# Substitution by substitution: a minibinder for a DUF2846 protein

The target is a DUF2846 domain-containing protein from Pseudomonadota.

Target sequence: MKNVITIIATSMLCSCGFMTPAKQYPGDSLGADDIAVIQSFVGTPFADDYHATIIGYTKIEPNGSGERKEFGLPGFTDYPSEIHVLPGEYEIQVYCFKGFSSHRPKKTLTLQAGQTYLLKCDVRNDQAFIGVNSQPK

Starting binder: SIISQLERMLEHAKNPHVKFVLIMLIASLKKIEKKGGGKEYKEFIKQLRKNVKKFKKNNDEMASAMEKLVKLVEDFVNQ

The two are predicted to dock like this:
């Protein structure tokens, strides 16, 4: 029963062409000093670099648990290249792609308010890693 | 033409990986058309099938979309 309802809802969402909102926290929009910004690197189509989009995250709660949030549906929706979250500890999953190559690495980060984190895919020996650069916003 | 059809699909594509593959397919097909097609189309399709097979092994979520794109190009070449 639950699986049938989920499948029907997913199928209906596929027909709508969703865009994932950047804001990933409830309530009114907060200023830049109160949130963390996560960005991913998307280069030109013919660049040698792998391109990165954000496909999901888990906010790690103080008890060590967290519920995973996944964005979009494979092949149909736009994976975001920017999200805004409350400060905290997150396991972030990135979709790295170039041509017919893809990887789905994860990385755990503690995100500070007022910071922007740029995630870039680094693929070597058929393994993908997430490089992180941060700067004040 | 297949190039025009792919260009229309690109206008409506939402997924960044699908968009980039479409851009690459369009560019490749334009180059093959300038060379007169024929043998180059067959070689291109062979490489695409290889790439999709490898991709499918590693990425089930996107494999359906990529197979549909490759099949569309393959059907054009075989008409």
């Amino acid at each position: 029963m639950k699986n049938v309802i989920t499948i029907i809802a997913t199928s209906m969402l596929c027909s709508c062409g969703f865009m994932t909102p950047a804001k990933q926290y409830p309530g009114d929009s907060l200023g830049a000093d109160d949130i963390a910004v996560i960005q991913s690197f998307v280069g030109t189509p013919f660049a040698d670099d792998y391109h990165a989009t954000i496909i999901g995250y888990t906010k790690i709660e103080p008890n060590g648990s967290g519920e995973r949030k996944e964005f979009g549906l494979p092949g149909f929706t736009d994976y975001p290249s920017e999200i805004h979250v409350l400060p905290g500890e997150y396991e972030i999953q990135v979709y790295c792609f170039k041509g017919f190559s893809s990887h789905r690495p994860k990385k755990t980060l503690t995100l500070q308010a007022g910071q922007t984190y740029l995630l870039k895919c680094d693929v070597r020996n058929d393994q993908a890693f997430i490089g992180v650069n941060s700067q004040p916003k | 033409s297949i190039i025009s059809q792919l260009e229309r699909m690109l206008e409506h594509a939402k997924n960044p990986h699908v968009k980039f593959v479409l851009i690459m397919l369009i560019a490749s097909l334009k180059k093959i058309e300038k060379k007169g097609g024929g043998k180059e189309y067959k070689e291109f399709i062979k490489q695409l099938r290889k790439n999709v097979k490898k991709f499918k092994k590693n990425n089930d979520e996107m494999a359906s979309a990529m197979e549909k794109l490759v099949k569309l190009v393959e059907d054009f070449v075989n008409q």

The structures and outcomes below are predictions from a structural model, unverified by experiment.

## Candidate 1

Q: In the binder, I23 on helix 2 rests against target P45 and F46, and V52 on helix 3 against target F100. Is the binder improved by I23->F/V52->W?

A: It appears not; predicted binding worsens sharply, and the model cannot place the binder reliably. Both new side chains are bulky aromatics, so crowding is plausible, though either could be responsible.

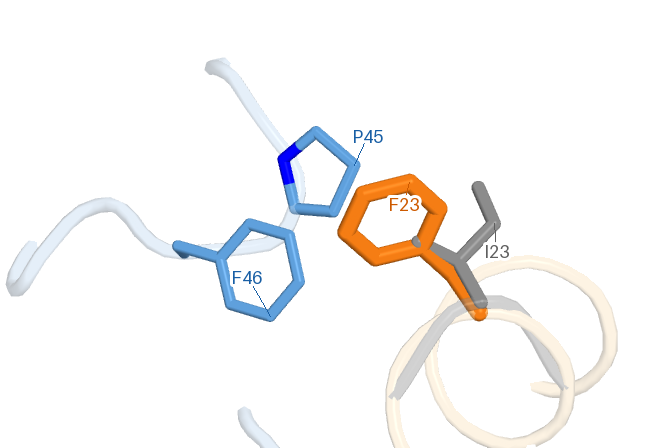
I23->F near target P45 and F46, overlaid on the earlier pose, with the old side chain gray, the new one orange and target residues blue. These views use one predicted model apiece and draw its polar contacts as dashes; the description keeps to bonds found in a majority of the models.

## Candidate 2

Q: In a binder loop, K14 grazes target F76, T77 and D78, while N15 touches target G75 and hydrogen-bonds to the T77 backbone. How would you characterise the effect of K14->Y/N15->R?

A: Unfavourable: predicted binding suffers badly, with no dependable complex. Asparagine's short amide suits a close backbone bond that long arginine may not reproduce, but the tyrosine could also contribute.

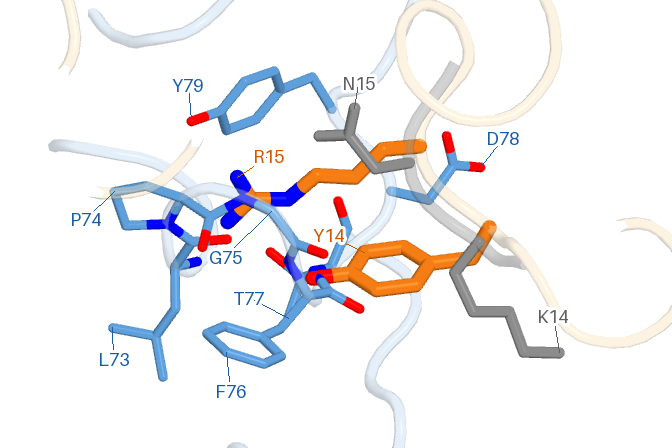
K14->Y/N15->R near target G75, F76, T77 and D78, overlaid on the earlier pose.

## Candidate 3

Q: Binder loop residue E61 touches target P74 and forms a salt bridge with target R104. If we introduce E61->D, should we expect improvement?

A: No, expect no meaningful change. The shorter aspartate gives up P74 but keeps the salt bridge, suggesting that charge matters more here than length. The starting design remains the running best.

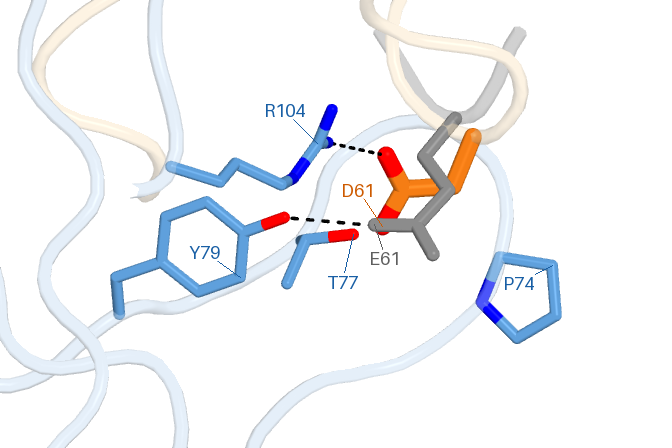
E61->D near target P74 and R104.

## Candidate 4

Q: Binder L48, on helix 3, lies against target F100, and E61 contacts target P74 and R104. Is the binder improved by L48->R/E61->D?

A: It appears not; predicted binding falls steeply and no reliable pose emerges. Since E61->D alone is neutral, suspicion falls on the arginine. A long, charged side chain probably fits poorly among the mostly hydrophobic residues around F100.

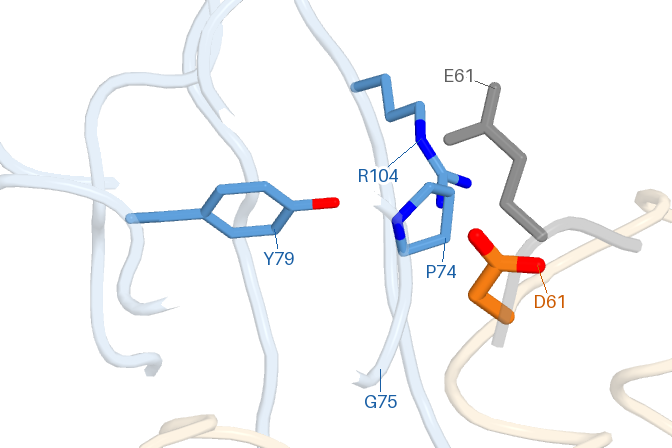
E61->D near target P74 and R104, overlaid on the earlier pose.

## Candidate 5

Q: Binder N15 bonds to the target's T77 backbone. H17, on helix 2, nestles against target Y95 and F97 and hydrogen-bonds to Y95 and the G99 backbone. What is the effect of N15->M/H17->F?

A: Unfavourable: a large loss of binding is predicted, and the binder's placement becomes uncertain. Neither new side chain can replace those hydrogen bonds, which may explain the result, though this pair cannot apportion blame.

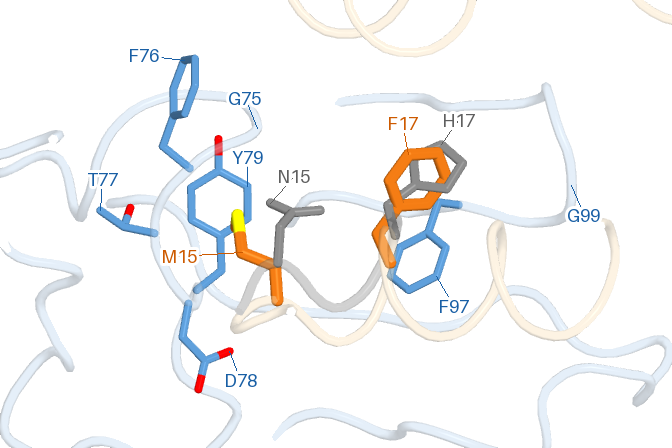
N15->M/H17->F near target T77, F97 and G99, overlaid on the earlier pose.

## Candidate 6

Q: Binder M24, on helix 2, touches target F46 and G99, and M66, on helix 4, touches target F100. Should we expect M24->R/M66->K to help?

A: No, expect a severe decline, with no trustworthy pose. Both substitutions put long, positively charged side chains at nonpolar contacts. Burying either could be costly, and target K98, near position 24, might repel the arginine.

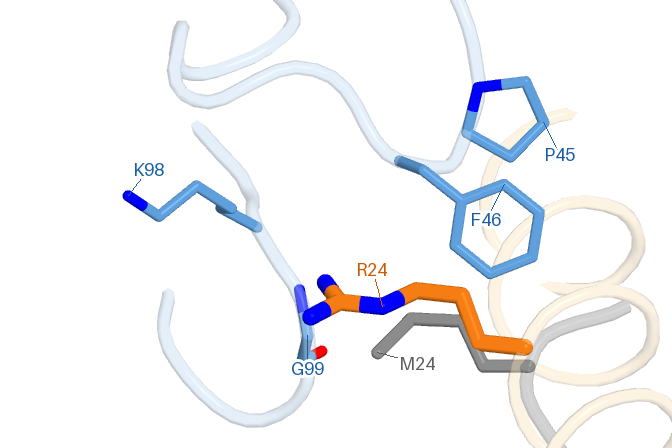
M24->R near target F46, K98 and G99, overlaid on the earlier pose.

## Candidate 7

Q: Binder P16, early in helix 2, sits against target T53 and F97. Loop residue N59 hydrogen-bonds to target Y95, S102 and R104. Is the binder improved by P16->A/N59->I?

A: It appears not; modelled binding is far worse, and the complex is poorly defined. Alanine offers F97 less surface, while isoleucine puts a greasy side chain among polar partners. Either could account for the loss.

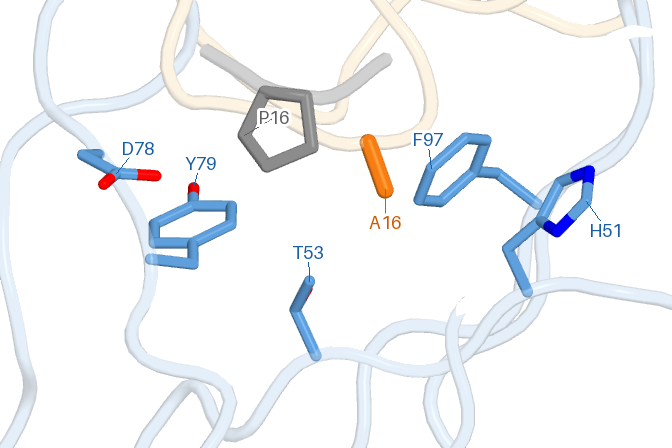
P16->A near target T53 and F97, overlaid on the earlier pose.

## Candidate 8

Q: Binder K42, on helix 3, makes no lasting contact with the target. How would you characterise K42->E?

A: Neutral: predicted binding is essentially unaltered. The glutamate also stays clear of the target, which probably explains why reversing the charge matters so little. It is not carried forward.

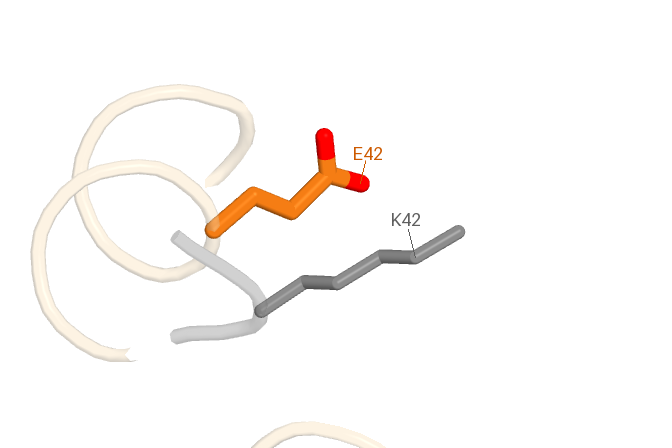
K42->E, with no target residue close enough to draw.

## Candidate 9

Q: Binder H17 lies against target Y95 and F97, with hydrogen bonds to Y95 and the G99 backbone. If we introduce H17->F alone, should we expect improvement?

A: No, expect a steep decline. The model finds no convincing pose, and here the cause is a single substitution. Phenylalanine keeps an aromatic ring but is larger and lacks histidine's nitrogens, so the site probably needs a compact ring that can hydrogen-bond. This substitution could explain candidate 5 by itself.

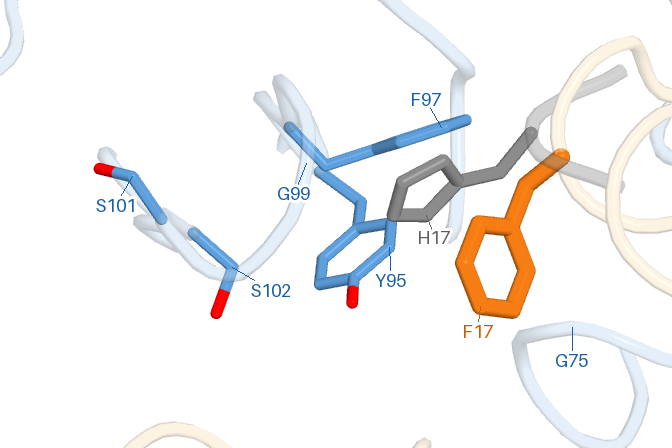
H17->F near target Y95, F97 and G99.

## Candidate 10

Q: Binder L48 and F55, both on helix 3, press against target F100. Is the binder improved by L48->F/F55->I?

A: It appears not; predicted binding drops heavily, leaving no reliable complex. Both positions stay hydrophobic, but bulk is added at 48 and removed at 55. The pocket around F100 may therefore depend on shape as well as greasiness.

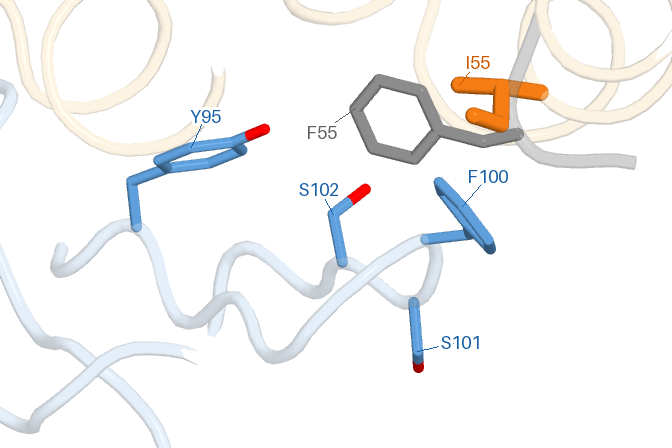
F55->I near target Y95, F100 and S102.

## Candidate 11

Q: Binder N15 meets target G75 and the T77 backbone, while F55 flanks target F100. What is the effect of N15->K/F55->M?

A: Unfavourable: computed binding suffers greatly and the pose is unresolved. Lysine may be too long for the backbone bond, and methionine lacks a flat face to offer F100. Neither position is varied alone, so both explanations are tentative.

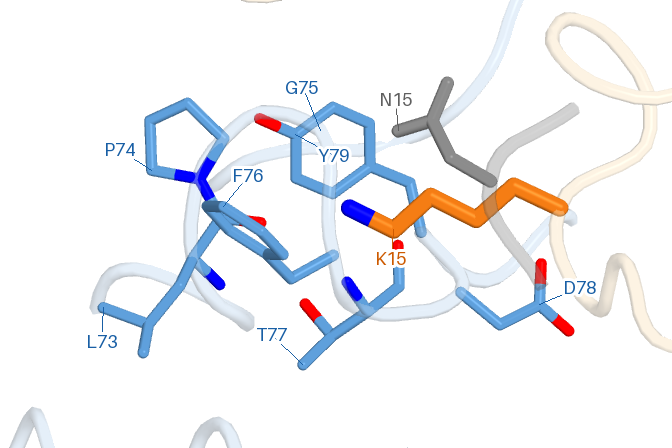
N15->K near target G75, F76 and T77, overlaid on the earlier pose.

## Candidate 12

Q: Binder F20, on helix 2, spans target V42, T44, P45, H51 and F97, and V52 touches target F100. Should we expect F20->L/V52->D to help?

A: No, expect a large decline, without a credible pose. Leucine probably covers less of that broad patch, and aspartate places a charge beside a hydrophobic ring. Either might suffice. The starting design is still the running best.

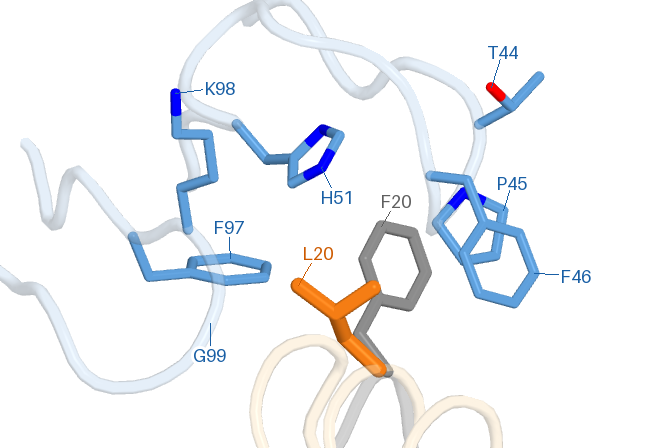
F20->L near target T44, P45, H51 and F97, overlaid on the earlier pose.

## Candidate 13

Q: Binder H12, on helix 1, has no persistent target contact, while M24 touches target F46 and G99. Is the binder improved by H12->Y/M24->E?

A: It appears so; predicted binding improves, and this pair becomes the running best. Y12 only brushes target M12, and E24 keeps F46 but leaves G99. Elsewhere, binder F55 gains contact with target S102, and binder D60 hydrogen-bonds to S102 and forms a salt bridge with target R104. Binder N59 loses its bonds to Y95, S102 and R104.

Glutamate's carbon stem can still lie against F46, and its charge may suit nearby target K98. The local contacts do not clearly explain the gain, however, and neither substitution can take sole credit.

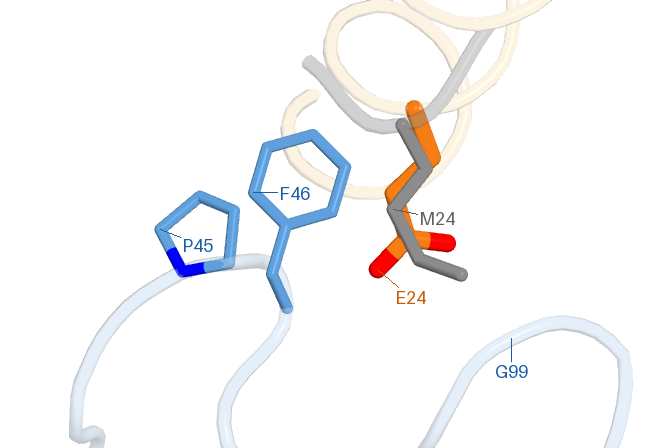
M24->E near target P45, F46 and G99.

## Candidate 14

Q: In the running best, V21 on helix 2 and L48 on helix 3 both contact target F100. How would you characterise V21->L/L48->T?

A: Favourable: predicted binding improves, and both substitutions join the running best. L21 reaches target G99 as well as F100, while T48 only grazes F100. The binder shifts, with E24 gaining target P45 and a hydrogen bond to the F46 backbone. Binder N59 regains its bond to target S102, which F55 and D60 leave, and binder I23 loses F46.

The longer leucine may fill space that the smaller threonine makes available, although their effects are not separated. Alongside the earlier arginine and phenylalanine, this hints that position 48 accepts shrinking more readily than enlargement.

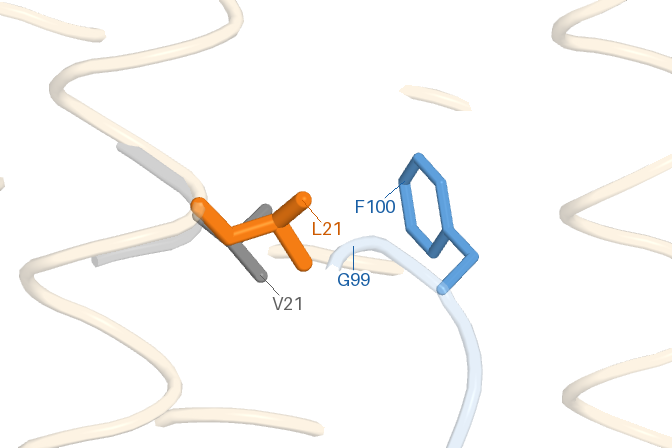
V21->L near target G99 and F100, with the old binder overlaid on the new pose.

## Candidate 15

Q: Binder loop residue M62 initially touches target P74 and G75, but has no stable target contact in the running best. If we introduce M62->Y, should we expect improvement?

A: No, expect no meaningful change. The tyrosine merely skims target R104, probably too lightly to matter, and the running best keeps its methionine.

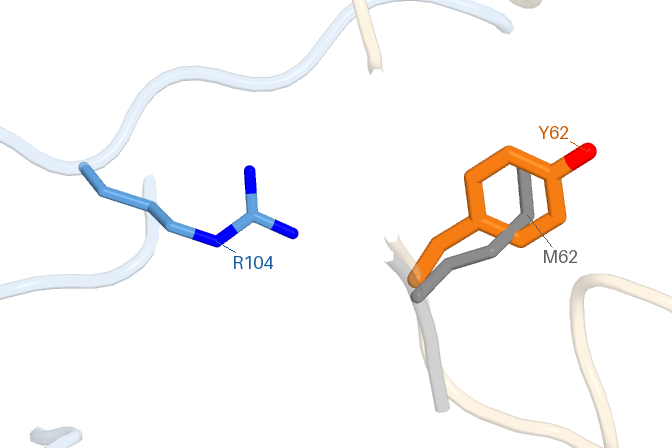
M62->Y near target R104.

## Candidate 16

Q: Binder P16 still rests against target T53 and F97. Is the binder improved by P16->L?

A: It appears so; predicted binding improves, and L16 enters the running best. Leucine keeps F97 and trades T53 for target V42. The binder shifts again, and its S64 gains a backbone-to-backbone hydrogen bond with target G75.

This substitution stands alone, so the credit is its own. A longer hydrophobic side chain probably fits the V42 and F97 surface better, and removing proline's backbone constraint may help too.

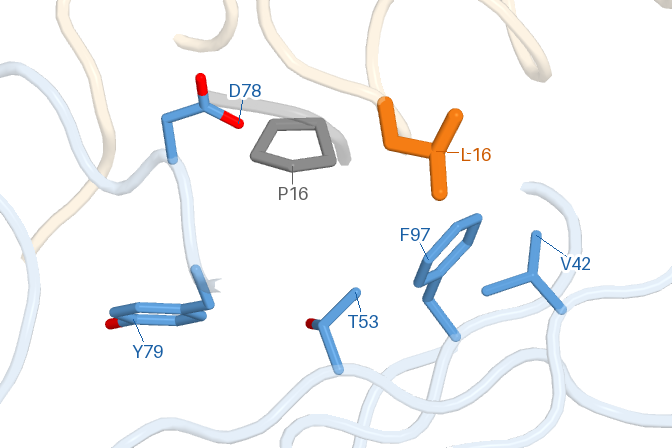
P16->L near target V42, T53 and F97.

## Candidate 17

Q: Binder loop residue A13 has no regular target contact, whereas F20 now covers target V42, G43, T44, P45, H51 and F97. What is the effect of A13->N/F20->M?

A: Unfavourable: predicted binding suffers badly, and the running best stands. N13 stays off the target, and M20 retains only P45 and F97. In the shifted pose, binder K54 loses its salt bridge to target D126, S64 its bond to G75, and V73 its contact with F100. New contacts from binder I23 to F46, N59 to Y95 and E61 to R104 do not compensate.

Losing the broad ring at position 20 is the likeliest cause, consistent with candidate 12, though an effect of N13 on the loop cannot be excluded.

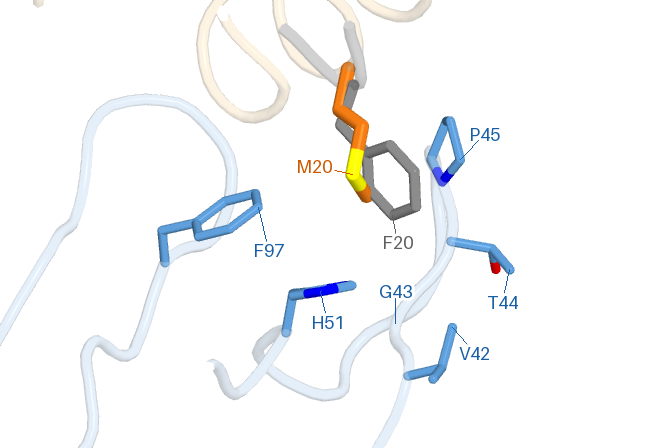
A close-up of F20->M near target V42, P45, H51 and F97.

## The final design

The overall best is candidate 16, carrying H12->Y/P16->L/V21->L/M24->E/L48->T. It is predicted to bind far better than the starting design, and the model is confident in its interface.

Final binder: SIISQLERMLEYAKNLHVKFLLIELIASLKKIEKKGGGKEYKEFIKQTRKNVKKFKKNNDEMASAMEKLVKLVEDFVNQ

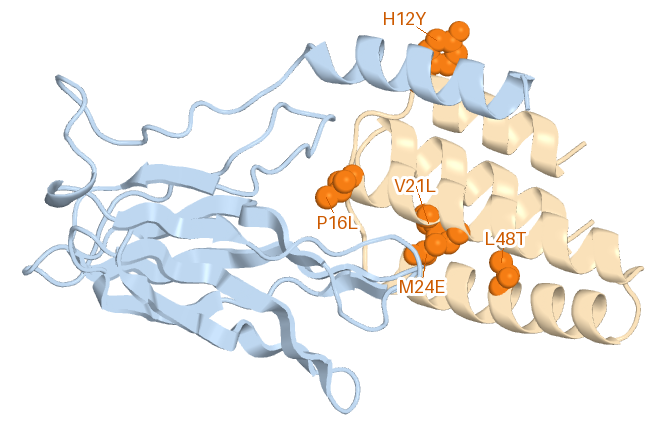
The final complex, with the target pale blue, the binder pale orange and side chains that differ from the start as orange spheres.

## What this target wants

The predictions favour an interface built around binder helix 2. The firmest evidence supports histidine at 17, hydrogen-bonding to target Y95 and the G99 backbone, and leucine at 16, against target V42 and F97. Position 20 appears to need a broad aromatic ring across target V42 to P45, H51 and F97. Glutamate at 24 can lie against target P45 and F46 while bonding to the F46 backbone.

Target F100 is best served by a fitted, largely hydrophobic pocket, formed here by binder L21, L25, N51, V52, F55 and V73, with a small residue at 48. Polar contacts complete the site: binder N15 to the target's T77 backbone, N59 to S102 and R104, K54 to D126, and the S64 backbone to G75.

Above all, the predictions argue against phenylalanine at 17. More tentatively, since the evidence comes from paired substitutions, they argue against replacing N15, giving up the rings at 20 and 55, or putting charge or extra bulk at 48 and 52. Substitutions at the fringe, at 61 and 62, or away from the target, at 42, are predicted to change little.